The target is a cupin domain-containing protein from unclassified Halobacteriales.

Target sequence: MSEQASTPQIRRVEDIEYESVGAADGMEKGVLVGEEHGAPNLAIRRFTLAPGGSVPRHTNEIEHEQYVLEGEYVVGIDDTEYTVSAGDTLHIPAGVVHWYRNEGDEQGAFLCAVPTGDDEIKLVE

Starting nanobody, numbered sequentially along the chain: DVQLQESGGGLVQAGGSLRLSCAASGSISSFNLMGWWRQAPGKEREFVARIGKSGSIKLADSVKGRFTISIDSAENTLALQMNRLKPEDTAVYYCFAFDRKTYWGQGTQVTVSS

Backbone model:
Amino acid sequence: MSEQASTPQIRRVEDIEYESVGAADGMEKGVLVGEEHGAPNLAIRRFTLAPGGSVPRHTNEIEHEQYVLEGEYVVGIDDTEYTVSAGDTLHIPAGVVHWYRNEGDEQGAFLCAVPTGDDEIKLVE
Amino acid sequence: DVQLQESGGGLVQAGGSLRLSCAASGSISSFNLMGWWRQAPGKEREFVARIGKSGSIKLADSVKGRFTISIDSAENTLALQMNRLKPEDTAVYYCFAFDRKTYWGQGTQVTVSS
Repeated sequence: MSEQASTPQIRRVEDIEYESVGAADGMEKGVLVGEEHGAPNLAIRRFTLAPGGSVPRHTNEIEHEQYVLEGEYVVGIDDTEYTVSAGDTLHIPAGVVHWYRNEGDEQGAFLCAVPTGDDEIKLVE
Repeated sequence: DVQLQESGGGLVQAGGSLRLSCAASGSISSFNLMGWWRQAPGKEREFVARIGKSGSIKLADSVKGRFTISIDSAENTLALQMNRLKPEDTAVYYCFAFDRKTYWGQGTQVTVSS
């Protein structure tokens, strides 16, 4: 049990560090709050997706719930592509193949909630 | 804030060449993605080319074989070499850069006459 689990946390926007998502072209990830900040069960991340950016087909062992913050872009889930825009919510089940393409000139962004634990990206051949 | 400034646009005959440059106020090597989009009169802005931090390159199908995107680390600039230009390439060309968020230049006009 994390010692921070008993203490409220406020994470300020200027303190969030972003990293490139190595499997993607034009995606940055910021962990807003998660296990390393004392959240024992859930993490919230913010992703940004550049104009013309993309993420190849992959799976994750855990489910992802997403809320679209900015832009309009394509999300593939299993064998179907969906166009999503700000205000939309997605559920991507554990183990399901998914991918992203931002074919527009506006940046995309979404919040992503996940259970704590391994969120390994497994590329699909 | 990052500032981007394009240069190298102008008037050129069909079949000719132009080289666009984009200067950045910060280190160009720090961006996740950089590239070029263009907008012809009355049309939506369309993707032209991008280059990633790892050196990955993508070009729009309409410019493959004719355009080349590159980074000049010594000059701290992004370049677009445009060969065998066609009237259809006439547009305002915009540089962009992305790390956590997207930055756009103000654009440079390219006009290709027949």

Every structure and outcome described here is computed, not measured.

The first mutant adds S56Y, F98L and D99N to the starting design, its parent, and the modelled interface deteriorates sharply. In the parent, CDR3 residue F98 lies across target G26, M27, E28, T48, L49, A50 and Q107, CDR2 residue S56 hydrogen-bonds to target D25, and D99 makes little contact. The mutant cannot be placed reliably. Losing the broad aromatic ring is a plausible cause, but the three mutations are not tested separately.

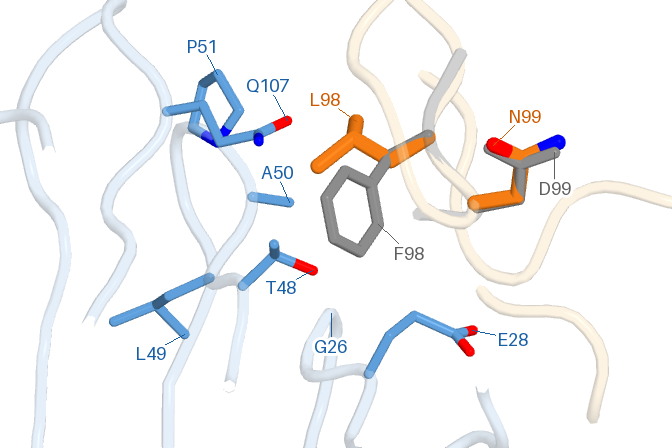
F98L and D99N overlaid on the parent's pose near target E28, T48 and A50, with old side chains gray, new ones orange and target residues blue. These views use one predicted model apiece and draw its polar contacts as dashes; the description keeps to bonds found in a majority of the models.

L33G, in CDR1, also makes the modelled interface deteriorate severely. The parent's leucine rests against target G26, while the mutant has no dependable pose. Glycine removes that nonpolar cover and may also loosen the loop that carries the neighbouring N32.

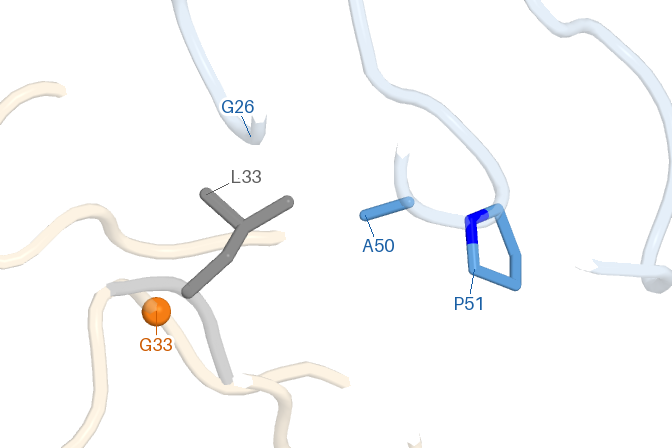
L33G overlaid on the parent's pose, beside target G26, A50 and P51.

With F98L, R100Q and T102D together in CDR3, the modelled interface deteriorates greatly. Alongside the F98 contacts, the parent has R100 leaning on target Y18 and making a backbone hydrogen bond to target T48, and T102 touching target P51 and hydrogen-bonding to target Q107. No trustworthy pose emerges for the mutant, and the loss cannot be assigned to any one mutation.

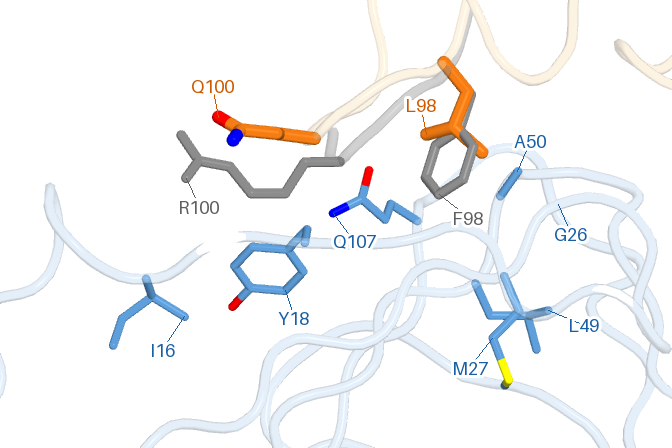
F98L and R100Q superimposed on the parent's pose, near target Y18, M27 and A50.

The pair S56G and D99L leaves the modelled interface about the same, and the parent is kept. Glycine gives up the hydrogen bond to target D25, and L99, like the aspartate, only grazes target E28. Elsewhere, binder N32 loses its hold on E28, while binder L33 and F47 gain contacts with target D25 and G52, respectively. The S56 hydrogen bond seems dispensable, at least in this combination.

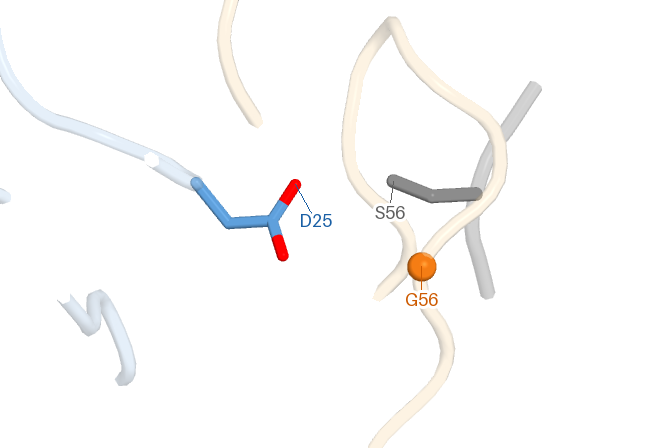
S56G beside target D25.

T102H alone brings a large deterioration of the modelled interface. Threonine sits against target P51 and bonds to target Q107 through both backbone and side chain. The bulkier imidazole may be hard to accommodate here, although the mutant's placement is too uncertain to show this.

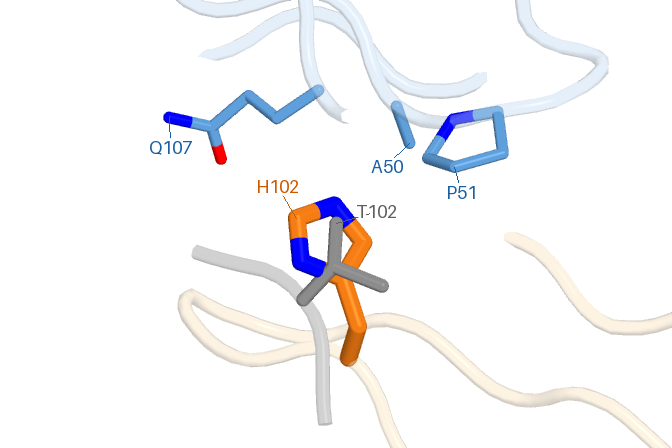
T102H with target A50, P51 and Q107.

With T102S, the modelled interface improves, and this mutant becomes the parent. Serine keeps the hydroxyl but lacks the methyl group; it only brushes target P51 and no longer bonds to target Q107. Binder L33 and framework W37 now meet target G52, and W37 bonds to the backbone of target G104, while binder N32 loses hydrogen bonds to target S20, M27 and E28. This suggests a shift in how the nanobody sits, but does not clearly explain the gain.

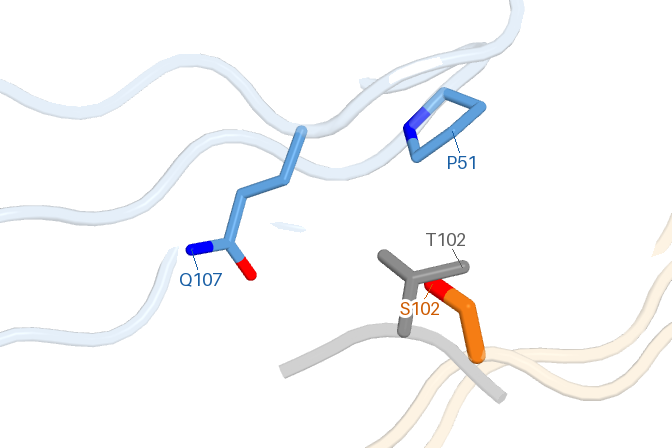
T102S with target P51 and Q107.

N32T in CDR1 makes the modelled interface deteriorate. The parent's asparagine bonds to the backbone of target G26, whereas threonine bonds to target S20 and E28 and fits against G26 and E28. Binder F98 gains contact with target T48 and Q107, but the L33 and W37 contacts that arrived with T102S disappear. A residue can thus look better connected locally without benefiting the design.

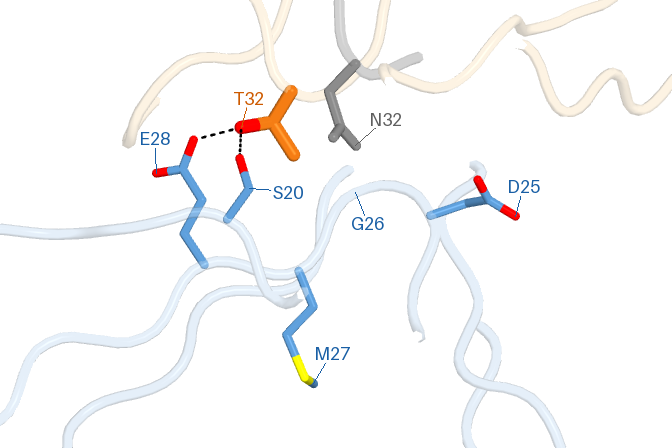
N32T among target S20, G26 and E28.

Combining G52A in CDR2 with R100N in CDR3 improves the modelled interface, and both mutations join T102S in the new parent. The alanine methyl reaches target D25, which glycine scarcely met. R100 contacted target E28 in the previous parent; the shorter, neutral N100 lies against target Y18 and E28, hydrogen-bonds to target T48 and makes a backbone bond to target Q107. Binder N32 also recovers its bonds to target S20 and M27. Either mutation, or both, could be responsible.

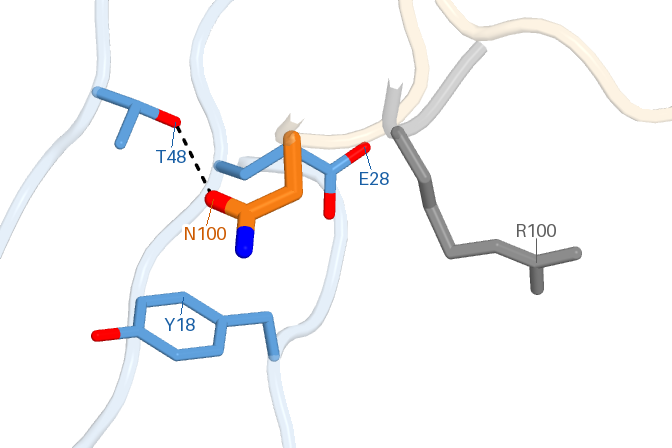
R100N with target Y18, E28 and T48.

The modelled interface deteriorates sharply with R50N and F98V. In CDR2, N50 keeps a hydrogen bond to the backbone of target G52 but loses arginine's other contacts, including a salt bridge to target D25. V98 reaches only target A50, where phenylalanine also covered G26, E28, T48 and Q107. Valine is probably too small to span this patch, though its effect is not isolated.

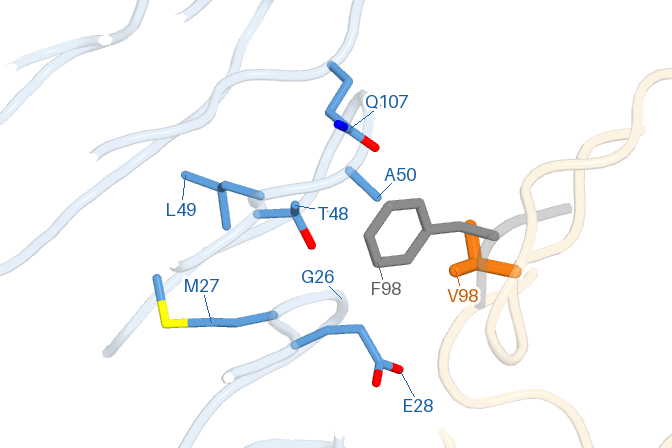
F98V facing target G26, E28, T48, A50 and Q107.

R50H, F96M and the reversion S102T together improve the modelled interface, giving a new parent that retains G52A and R100N. H50 rests on target G52 with no salt bridge to target D25, so that charge pair is evidently not essential. In CDR3, M96 only skims target P51, where F96 lay against A50 and P51. T102 keeps the bonds to target Q107 that serine had regained by this stage and adds packing against P51 and Q107. Binder F98 extends onto target M27 and L49. No single mutation can be credited.

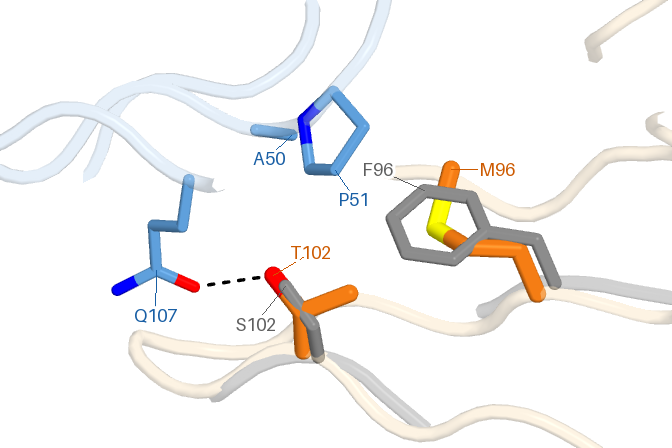
S102T and F96M near target A50, P51 and Q107.

When T102H is tried on this parent, the modelled interface deteriorates, though less drastically than before. Histidine preserves threonine's contacts with target P51 and Q107, and the only loss is between binder F98 and target M27. The contacts explain little, but both backgrounds point to a preference for a smaller side chain here.

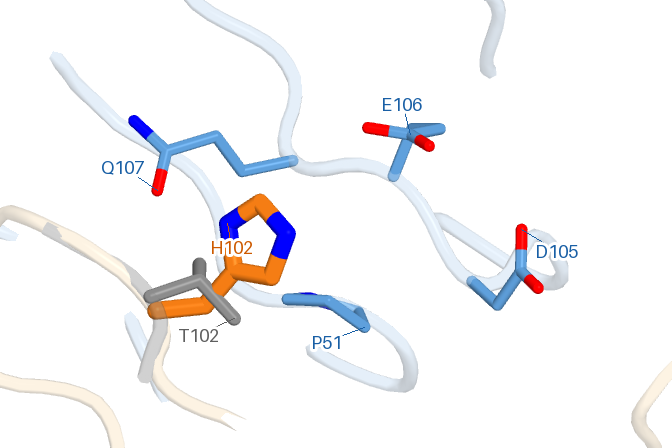
T102H beside target P51, D105, E106 and Q107.

A mutant carrying A52V, D99I and T102R shows a severe deterioration of the modelled interface. It cannot be positioned with confidence. Isoleucine removes a potentially repulsive pairing of binder D99 with target E28, but valine and arginine add bulk where the parent already fits against target D25 and against P51 and Q107. Crowding at either site is a possible explanation.

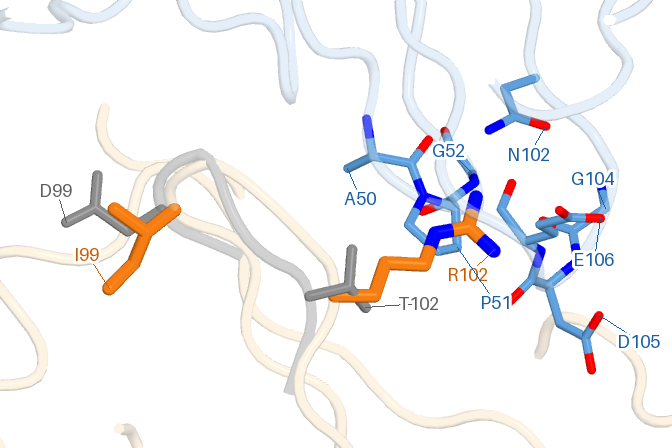
T102R and D99I overlaid on the parent's pose, with target P51, G104, D105 and E106.

N32H with H50T causes the modelled interface to deteriorate. H32 keeps the hydrogen bonds to the target backbone at G26 and M27 and adds one at A24, but lacks asparagine's bonds to target S20 and E28. T50 hardly reaches target G52, although binder K58 now bonds to that residue's backbone, and binder F98 slips off target L49. The cost could come from either position.

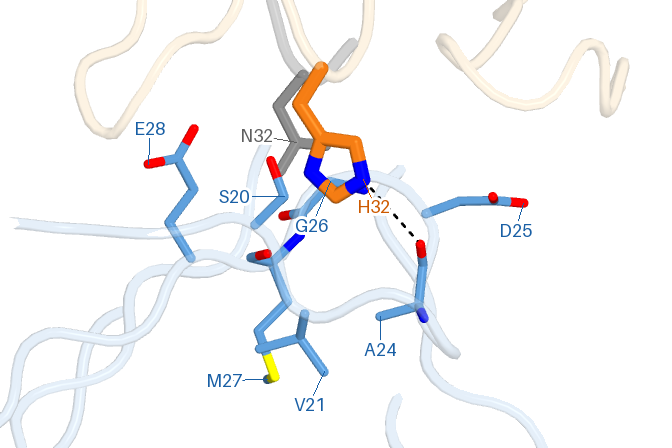
N32H among target S20, A24, G26, M27 and E28.

On the reversion N100R, the modelled interface deteriorates. Arginine still meets target Y18 and makes a backbone bond to target T48, but asparagine's side-chain bond to T48, its backbone bond to target Q107 and its packing against target E28 are gone. This single mutation supports N100 in its own right: a compact amide appears to suit the site better than a long cation, despite the acidic E28 nearby.

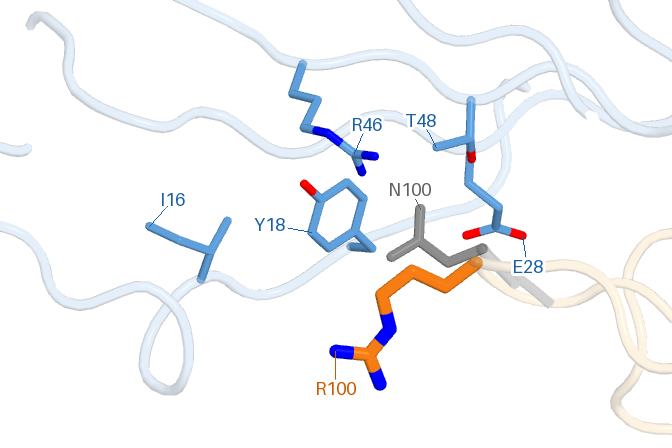
N100R near target Y18, E28, R46 and T48.

K101S leaves the modelled interface essentially unchanged and is not carried forward. Lysine and serine both make only glancing contact with target Q107, so length and charge seem to matter little at this CDR3 position.

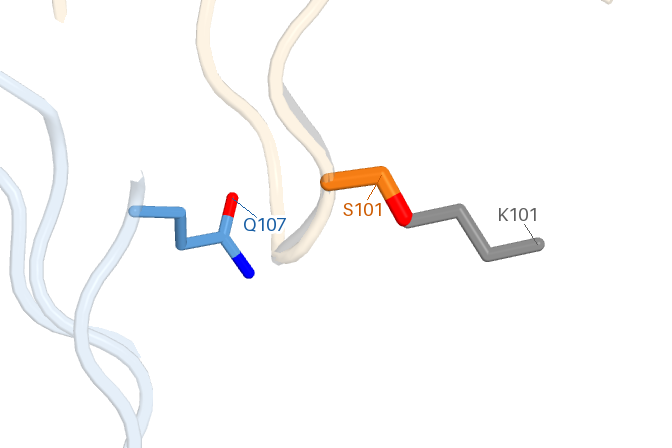
K101S beside target Q107.

With S56T and T102D, the modelled interface deteriorates greatly. The parent's S56 bonds to target D25 and its T102 engages target P51 and Q107, but the mutant yields no reliable pose. Aspartate would bring negative charge near target D105 and E106. Repulsion would fit both mutants containing T102D, although neither tests it alone.

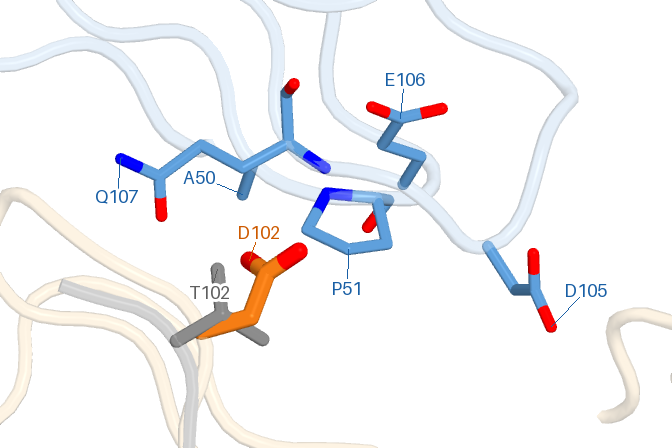
T102D superimposed on the parent's pose, near target P51, D105, E106 and Q107.

The best design overall carries R50H, G52A, F96M and R100N, and its modelled interface is confidently predicted and greatly improved over the start.

Final sequence: DVQLQESGGGLVQAGGSLRLSCAASGSISSFNLMGWWRQAPGKEREFVAHIAKSGSIKLADSVKGRFTISIDSAENTLALQMNRLKPEDTAVYYCMAFDNKTYWGQGTQVTVSS

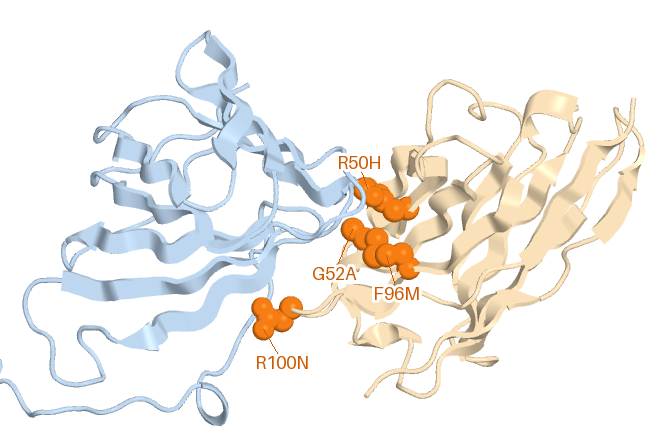
The final complex, with the target pale blue, the binder pale orange and side chains that differ from the start as orange spheres.

Against this target, the predictions favor a broad aromatic side chain at binder position 98, where phenylalanine spans target G26 to E28, T48 to A50, and Q107. Every mutant that shrinks it fares far worse, though always with other mutations present. Around it they favor compact polar residues: N32 bonding to target S20, E28 and the G26 and M27 backbone, N100 fitting against target Y18, E28 and T48, and a small hydroxyl-bearing residue at 102 beside target P51 and Q107. Serine does better there in the starting background, while the best design has threonine.

Binder L33 provides nonpolar cover for target G26, and the framework contributes too, with W37 and W104 against target P51 and D105, and R45 in a salt bridge to D105, although these framework positions are never mutated. Binder H50, A52 and M96 belong to favorable combinations, with their separate effects unknown. Positions 56, 99 and 101 tolerate some change.

The predictions argue against glycine at binder position 33, threonine at 32, arginine at 100 and histidine at 102, and, less directly, against charged residues at 102 and smaller side chains at 98. Although the site is rich in acidic residues, the best design gives up two arginines, which suggests that close fit and well-placed hydrogen bonds count for more here than positive charge.